# Recognizing a Charged Loop Surface on HI_0719

The site on HI_0719, a RutC family protein from Haemophilus influenzae, posed a problem of mixed chemistry. It consisted mostly of loops, in which acidic and basic side chains lay among exposed backbone groups and small nonpolar patches. Water solvates such a surface well, and an antibody that covers it must compensate for the water it displaces.

Target sequence: MMTQIIHTEKAPAAIGPYVQAVDLGNLVLTSGQIPVNPATGEVPADIVAQARQSLENVKAIIEKAGLTAADIVKTTVFVKDLNDFAAVNAEYERFFKENNHPNFPARSCVEVARLPKDVGLEIEAIAVRK

Starting antibody Fv: VH: QVQLQESGPGLVKPSETLSLTCTVSGFLDLLDIIHWVRQAPGKGLEWLGVIDVDEDTEYNTPFTSRLTISVDTSKNQFSLKLSSVTAADTAVYYCAREKGWAFDHWGQGTLVTVSS VL: EIVLTQSPDFQSVTPKEKVTITCRASQSSDGAVHWYQQKPDQSPKLLIKHAKTLASGIPSRFSGSGSGTDFTLTINSLEAEDAATYYCQQRYGNLWTFGQGTKLEIK

Here is the predicted structure of the unmutated complex.
Amino acid sequence: MMTQIIHTEKAPAAIGPYVQAVDLGNLVLTSGQIPVNPATGEVPADIVAQARQSLENVKAIIEKAGLTAADIVKTTVFVKDLNDFAAVNAEYERFFKENNHPNFPARSCVEVARLPKDVGLEIEAIAVRK
Amino acid sequence: QVQLQESGPGLVKPSETLSLTCTVSGFLDLLDIIHWVRQAPGKGLEWLGVIDVDEDTEYNTPFTSRLTISVDTSKNQFSLKLSSVTAADTAVYYCAREKGWAFDHWGQGTLVTVSS
Amino acid sequence: EIVLTQSPDFQSVTPKEKVTITCRASQSSDGAVHWYQQKPDQSPKLLIKHAKTLASGIPSRFSGSGSGTDFTLTINSLEAEDAATYYCQQRYGNLWTFGQGTKLEIK
């Protein structure tokens, strides 16, 4: 099988016509992760806490595929308000340093009109299996 | 604080459509996830499906052709329609709110009897 | 698809005794089960979430454990009010599944 579906309860449920991630063997592509805490079902009010939660959700999905956050090579960060970029960026840097990323992933960051559940940001990732 | 209440007709004729409403009193949170669960008399719990306030749904496999779950956020209401009912669909129907994968609030349930 | 099989289906127990109910998943998952109590003519009530975390307001005599395919609910020092049917529940993929239930009666 060339494509496998990744599912973990350590990230929010994928309700609807999508999955948390697909594993292509050499690549793992995650869905966009909104900052819902999978254990409590809550979204933090603070944008920095939201960035952490989205990254932790991505990490949980990547780990279910047998990889680590250090294997992430690309992220896309969708923000509702790009004026938050400096704060989001600081937490993003801390997250990847804490996870021993050898470099930072390639990244796009864009402002969007609205995100699901009116959250402040959403993050998707691509990881490589070596 | 949050309460769920099921409502609808208690008697439905075979081959017709069962329609139920779950009304959320208090705040309808954008994060609310509502499940429908039924329990035939003397039987266990059977999960039917789920919806969030963005209208994304999943249905249990045996019901995918007959079940529609919807939401009207302006009325704080979630709806269930089950078409082509038979006596096997006689059950108490519950709506339940999910937080963090667990169903932490349940309505009191409404009995629907399918009989001619 | 996943099937949750509870054991026993039924148990008659003496107050103050320890009761253990098991829930076995037909496939391994990184998820945990959640446990519900349903008294006669009542809605289910959440007891344990994520295998071992007590829900708000649940007495400490209830506890849960397990991972993978094997989960247990324990009632330490059973009370008369604990006479009920107990269900485990798990999400696997995009499906939520209940066990068939375990009925406890007090002698």
């Amino acid at each position: 099988m060339m494509t496998q579906i990744i599912h973990t309860e350590k990230a929010p449920a994928a309700i609807g016509p999508y999955v948390q991630a697909v594993d292509l063997g050499n690549l793992v592509l995650t869905s966009g992760q909104i900052p819902v805490n999978p254990a409590t079902g809550e979204v933090p009010a603070d944008i920095v806490a939201q960035a952490r939660q989205s990254l932790e959700n991505v990490k949980a999905i990547i780990e279910k595929a047998g990889l680590t956050a250090a294997d992430i090579v690309k992220t896309t960060v969708f923000v509702k308000d790009l004026n938050d970029f400096a704060a989001v960026n600081a937490e993003y840097e801390r997250f990847f340093k804490e996870n021993n990323h050898p470099n930072f992933p390639a990244r796009s960051c864009v402002e969007v009109a609205r995100l699901p559940k009116d959250v402040g940001l959403e993050i998707e990732a691509i990881a490589v299996r070596k | 604080q949050v309460q769920l209440q099921e409502s609808g007709p208690g008697l439905v004729k075979p081959s017709e459509t069962l329609s139920l409403t779950c009304t959320v009193s208090g705040f309808l949170d954008l994060l609310d996830i509502i499940h429908w669960v039924r329990q035939a008399p003397g039987k266990g719990l059977e999960w039917l499906g789920v919806i969030d306030v963005d209208e994304d749904t999943e249905y249990n496999t045996p019901f995918t052709s007959r079940l529609t779950i919807s939401v009207d956020t302006s009325k704080n209401q979630f709806s269930l329609k089950l078409s082509s009912v038979t006596a096997a669909d006689t059950a108490v129907y519950y709506c339940a709110r999910e937080k963090g994968w667990a169903f932490d609030h349940w309505g009191q349930g409404t009995l629907v009897t399918v009989s001619s | 698809e996943i099937v949750l099989t509870q054991s026993p289906d039924f148990q008659s127990v003496t107050p103050k005794e320890k009761v253990t109910i098991t829930c076995r998943a037909s496939q391994s998952s990184d998820g945990a089960v959640h446990w519900y109590q349903q008294k006669p003519d009542q809605s289910p009530k959440l007891l344990i979430k994520h295998a071992k975390t007590l829900a708000s307001g649940i007495p400490s005599r209830f506890s849960g454990s397990g991972s993978g395919t094997d989960f247990t609910l324990t009632i330490n020092s059973l009370e008369a009010e604990d006479a009920a049917t107990y269900y485990c529940q798990q999400r696997y993929g995009n499906l939520w599944t209940f066990g068939q239930g375990t009925k406890l009666e007090i002698k």

Antibody residues carry the prefix H: or L: for the heavy or light chain and are numbered sequentially along each chain; unprefixed residues belong to the target. A script chose the substitutions, and each step was compared with the current lead, initially the starting Fv. All structures and all shifts in binding came from computation, and none was checked by experiment.

## Step 1: D to S at L:30, Y to A at L:92

L:D30 hydrogen-bonded to T8 and formed a salt bridge with K64, while L:Y92 only grazed target H7. Shortening both was computed to be strongly unfavorable. No reliable binding geometry emerged, so the loss of the aspartate's polar contacts was only a possible cause.

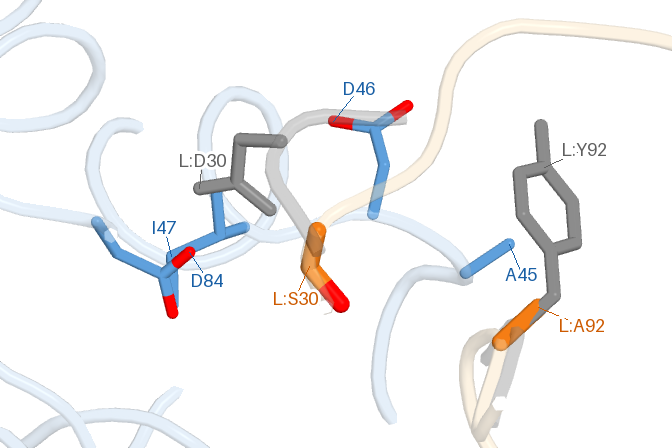
D to S at L:30 and Y to A at L:92 are shown with the old binder overlaid on the new pose, old side chains in gray, new ones in orange, and target A45, D46, I47 and D84 in blue. Dashes in these pictures mark polar contacts in a single prediction; the description keeps to bonds found in a majority of the models.

## Step 2: D to L at H:56, E to L at H:58

Both acidic residues rested against I15, and H:E58 also hydrogen-bonded to the G16 backbone. The double leucine variant was a slightly poorer predicted binder. H:L56 stayed against I15, but H:L58 merely brushed A14 and G16, and L:W96 replaced H:I33 and H:V50 in the packing around I15. Added hydrophobicity apparently did not quite repay the lost hydrogen bond.

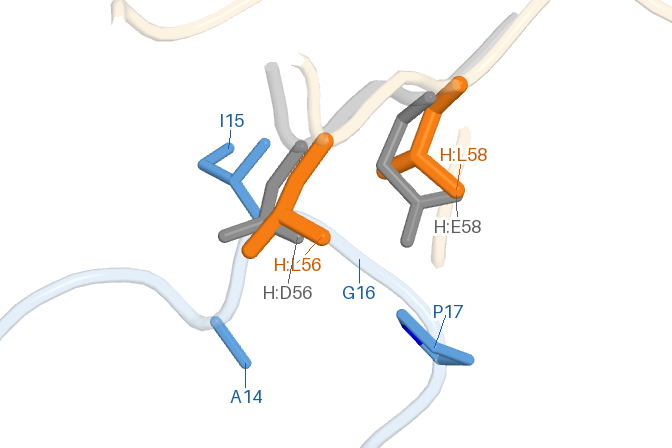
The leucine substitutions at H:56 and H:58 appear with target A14, I15, G16 and P17.

## Step 3: D to I at L:30, G to L at L:93

Aliphatic side chains replaced L:D30, the partner of T8 and K64, and L:G93, whose backbone hydrogen-bonded to target H7. The pair was predicted to diminish binding greatly, and the complex could not be modelled with confidence. Either the missing carboxylate or new bulk at the glycine could have been responsible.

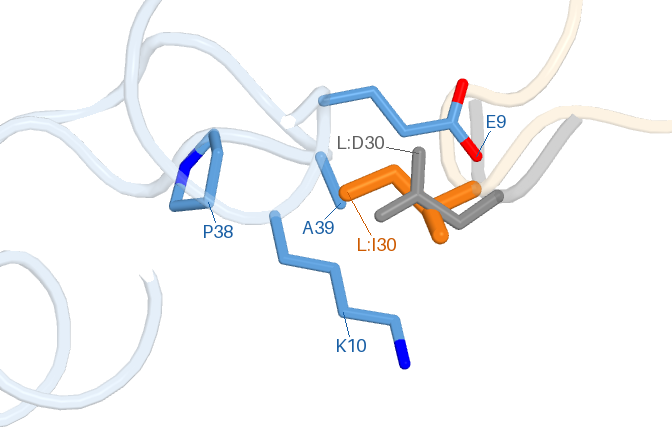
D to I at L:30 appears with target E9, K10, P38 and A39, the old binder overlaid on the new pose.

## Step 4: W to K at H:101, V to A at L:33

H:W101 lay against E9, P12 and A13 and hydrogen-bonded to the backbone of E9 and P38. L:V33 had no persistent target contact. The modelled interface improved, and this variant became the current lead.

H:K101 formed a salt bridge with E9, bonded to the backbone of E9 and A11, and touched P38. L:R91 also paired with E9, while L:A32 lost its hydrogen bond there. A flexible cation plausibly suited this cluster of oxygen atoms better than an indole, although an indirect contribution from L:A33 could not be excluded.

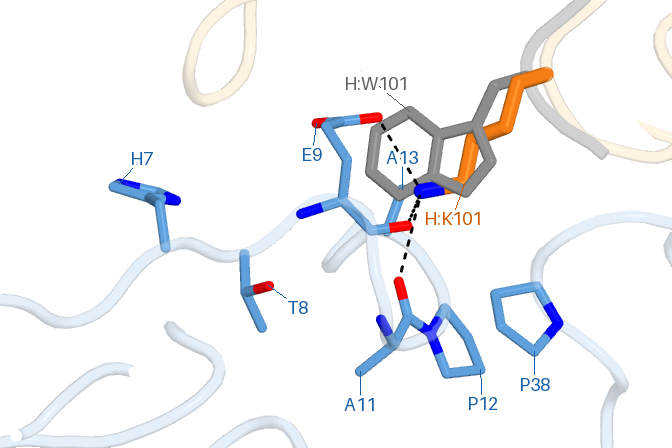
W to K at H:101 appears with target residues including E9, A11, P12, A13 and P38.

## Step 5: D to S at H:54, E to Y at H:58

H:D54 formed a salt bridge with K117, and H:E58 engaged I15 and the G16 backbone. Their replacement gave a much poorer predicted binder with no dependable pose. Serine could not preserve the ion pair, and tyrosine may have been too large beside the loop.

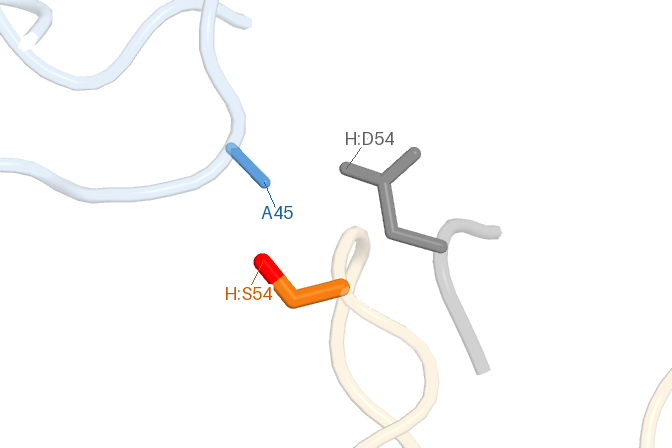
D to S at H:54 appears with target A45, the old binder overlaid on the new pose.

## Step 6: D to N at H:56, K to S at L:52, N to Q at L:94

H:D56 contacted I15 and G16, L:K52 had no lasting partner, and L:N94 skimmed target H7. Predicted binding was essentially unchanged, and the current lead was kept. L:Q94 pressed against H7 and reached the backbone of A14 and Y18, while H:N56 lost touch with G16 and H:V50 with I15. Gains and losses may have cancelled.

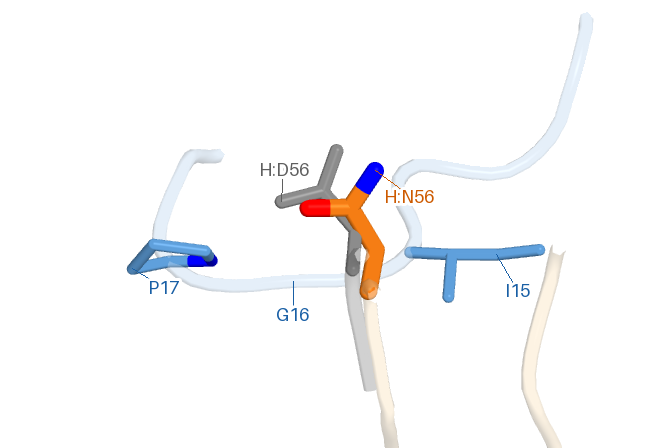
D to N at H:56 appears with target I15, G16 and P17.

## Step 7: D to E at H:54, K to H at H:99

Both original residues made salt bridges, H:D54 with K117 and H:K99 with E42. The substitutions were computed to be highly unfavorable and left the antibody's placement uncertain. Glutamate retains its charge whereas histidine is mostly neutral, which made H:99 the likelier source of the penalty.

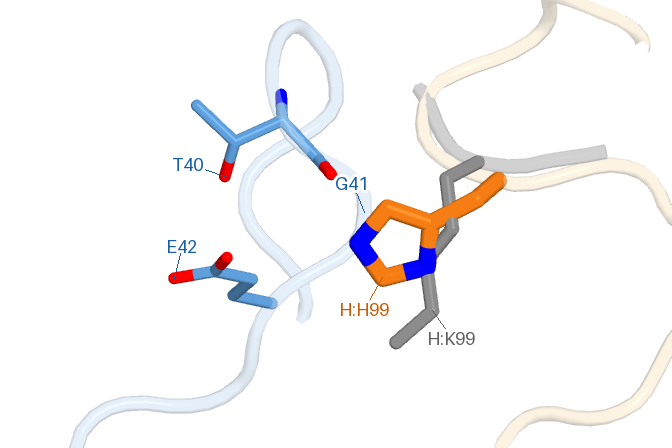
K to H at H:99 appears with target T40, G41 and E42.

## Step 8: D to Y at L:30, R to K at L:91

In the current lead, L:D30 linked T8, K64 and the E9 backbone, while L:R91 paired with E9 and touched A13. The modelled interface deteriorated sharply, leaving no trustworthy contacts to inspect. Since lysine conserved the positive charge, suspicion fell mainly on the loss of the aspartate.

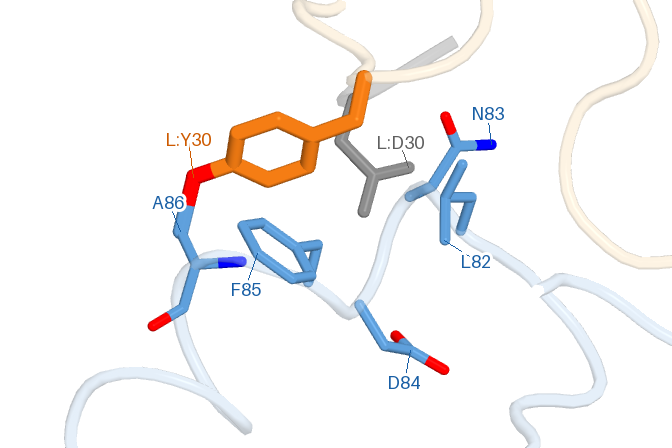
D to Y at L:30 appears with target L82 through A86, the old binder overlaid on the new pose.

## Step 9: T to E at H:57, E to W at H:58

H:T57 lay at the fringe of I15 and G16, the residues that H:E58 engaged directly. This combination was predicted to diminish binding severely, and no well-defined complex resulted. As in step 5, an aromatic ring at H:58 may have crowded the loop, though the acid at H:57 offered another explanation.

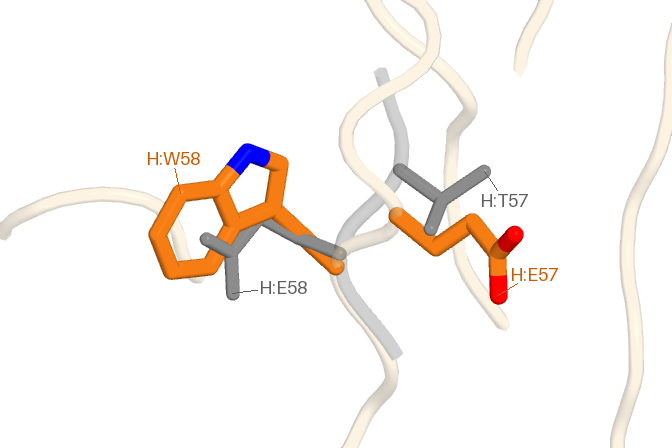
T to E at H:57 and E to W at H:58 appear with the old binder overlaid on the new pose and no target residue within drawing range.

## Step 10: D to N at H:56, G to A at H:100

H:D56 sat against I15 and G16, and H:G100 lightly skirted the loop from P38 to G41. The variant was a poorer predicted binder. H:A100 now pressed on A39 and T40, but the hydrogen bonds from L:H50 to the A39 backbone and from H:E58 to the G16 backbone disappeared. Because H:N56 had appeared in the neutral step 6, the added methyl group was the more plausible disturbance.

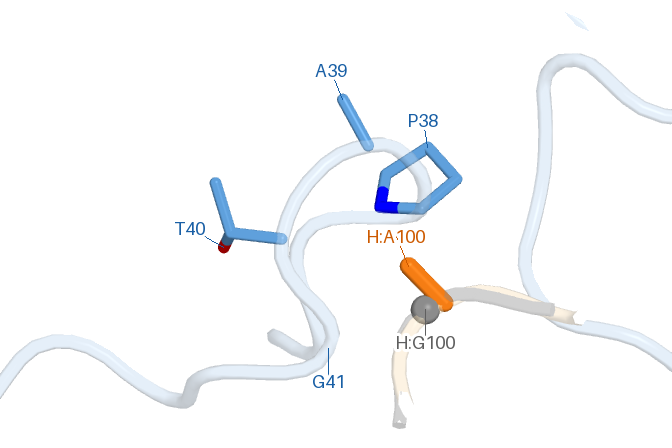
G to A at H:100 appears with target P38, A39, T40 and G41.

## Step 11: L to S at H:31, D to Q at L:30, R to Y at L:91

H:L31 nestled against E42, V43 and K117, L:D30 bridged T8 and K64, and L:R91 paired with E9. Changing all three was computed to be very unfavorable. Without a credible pose, the cost could not be divided between lost nonpolar packing and lost charges.

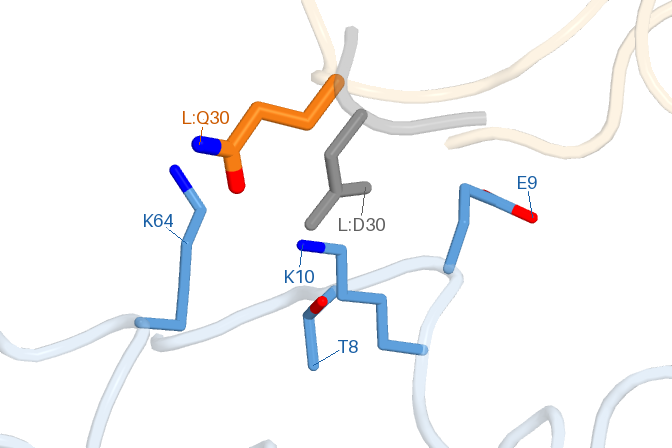
D to Q at L:30 appears with target T8, E9, K10 and K64.

## Step 12: D to N at H:56, E to N at H:58, R to L at L:91

The two acids bordered I15 and G16, while L:R91 touched A13 and formed its salt bridge with E9. Neutralizing all three was predicted to boost binding, and the variant became the current lead.

H:N58 hydrogen-bonded to the backbone of A14 as well as G16, H:N56 preserved the packing, and L:L91 lay against E9 without an ion pair. An amide both donates and accepts hydrogen bonds and is cheaper to desolvate than a carboxylate, which probably suited the uncharged stretch around I15. The individual contributions remained unresolved.

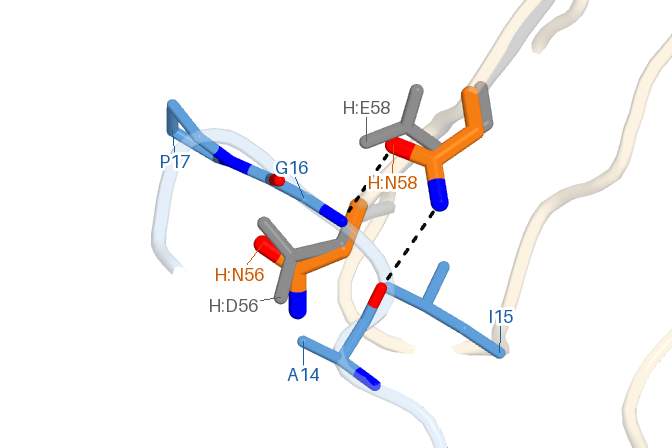
The asparagine substitutions at H:56 and H:58 appear with target A14, I15, G16 and P17.

## Step 13: D to E at H:54, E to G at H:55

H:D54 now met the target only through its salt bridge with K117, and H:E55 made no sustained contact. The result was a better predicted binder and was carried forward.

H:E54 kept the ion pair, added a hydrogen bond to the K117 backbone, and lay along P116 and K117. Its extra methylene probably supplied reach, while glycine may have let the loop adjust. This also supported H:99 as the liability in step 7, although the surrounding sequence differed.

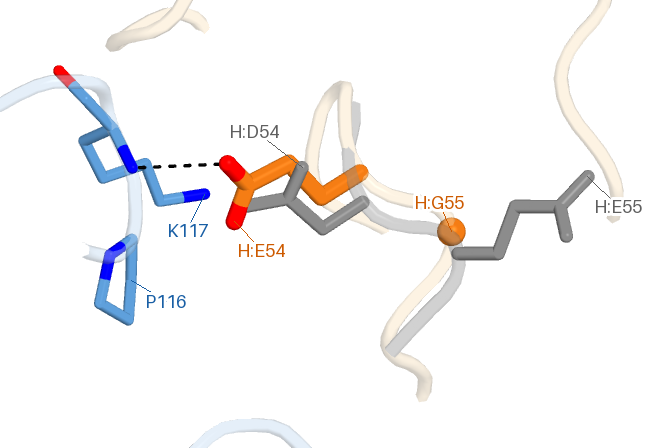
D to E at H:54 and E to G at H:55 appear with target P116 and K117.

## Step 14: K to R at H:99, G to N at L:93

H:K99 paired with E42, and L:G93 by now made only glancing contact with target H7. The substitutions were computed to be about neutral and were not retained. Both new residues reproduced the old contacts, though L:H50 lost its packing against A39. E42 seemed to accept either cation.

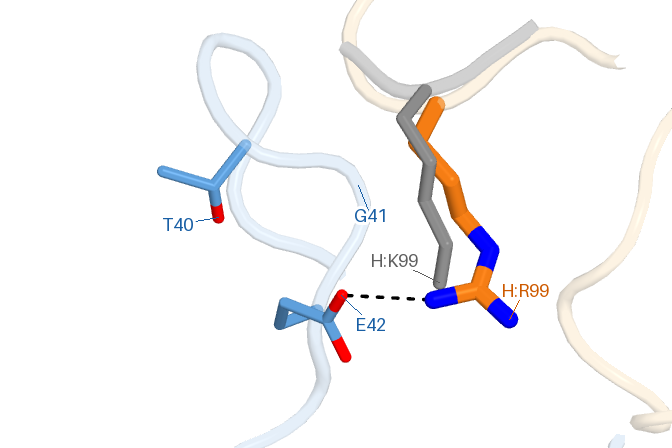
K to R at H:99 appears with target T40, G41 and E42.

## Step 15: L to K at H:30, I to V at H:33, D to Y at L:30

H:L30 lay against K117 and D118, H:I33 touched I15, and L:D30 held its network with T8, E9 and K64. The modelled interface deteriorated greatly. L:Y30 kept only packing against K64, and H:V33 still met I15. H:K30 gained a salt bridge with D118 but approached the like-charged R114, while H:D29 came near E42. Lost polar bonds and new repulsions probably outweighed the added ion pair.

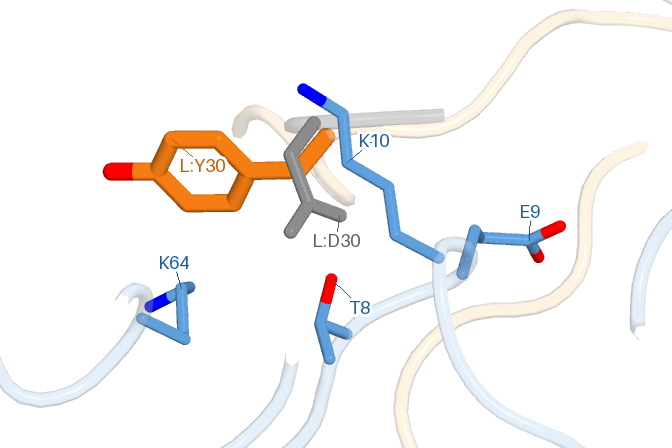
D to Y at L:30 appears with target T8, E9, K10 and K64.

## The resulting design

The best design came from step 13. It combined the substitutions of steps 4, 12 and 13 and was a far better predicted binder than the starting Fv, with a confidently modelled interface.

Final sequence: VH: QVQLQESGPGLVKPSETLSLTCTVSGFLDLLDIIHWVRQAPGKGLEWLGVIDVEGNTNYNTPFTSRLTISVDTSKNQFSLKLSSVTAADTAVYYCAREKGKAFDHWGQGTLVTVSS VL: EIVLTQSPDFQSVTPKEKVTITCRASQSSDGAAHWYQQKPDQSPKLLIKHAKTLASGIPSRFSGSGSGTDFTLTINSLEAEDAATYYCQQLYGNLWTFGQGTKLEIK

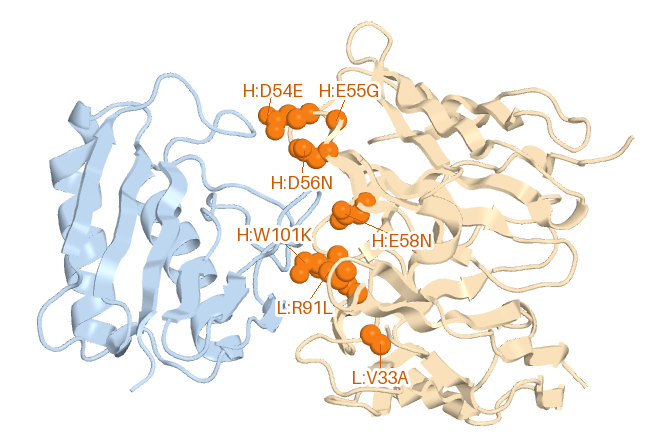
The final complex shows the target in pale blue and the binder in pale orange, with side chains that differ from the start as orange spheres.

## What the site asked of a binder

The predictions favored opposite charges at K64, K117 and E42: aspartate at L:30, glutamate at H:54 supported by H:D52, and lysine or arginine at H:99, respectively. They also favored side chains that bonded to exposed backbone, with lysine at H:101 for E9 and A11 and asparagine at H:58 for A14 and G16. H:I33, H:V50 and H:N56 enclosed I15, leucines at H:30 and H:31 flanked K117, and leucine sufficed beside E9 at L:91.

The predictions disfavored every variant that replaced L:D30, as well as those with an aromatic ring at H:58, histidine at H:99 or alanine in place of H:G100. Because substitutions always came in groups, each of these preferences remained an inference from combinations.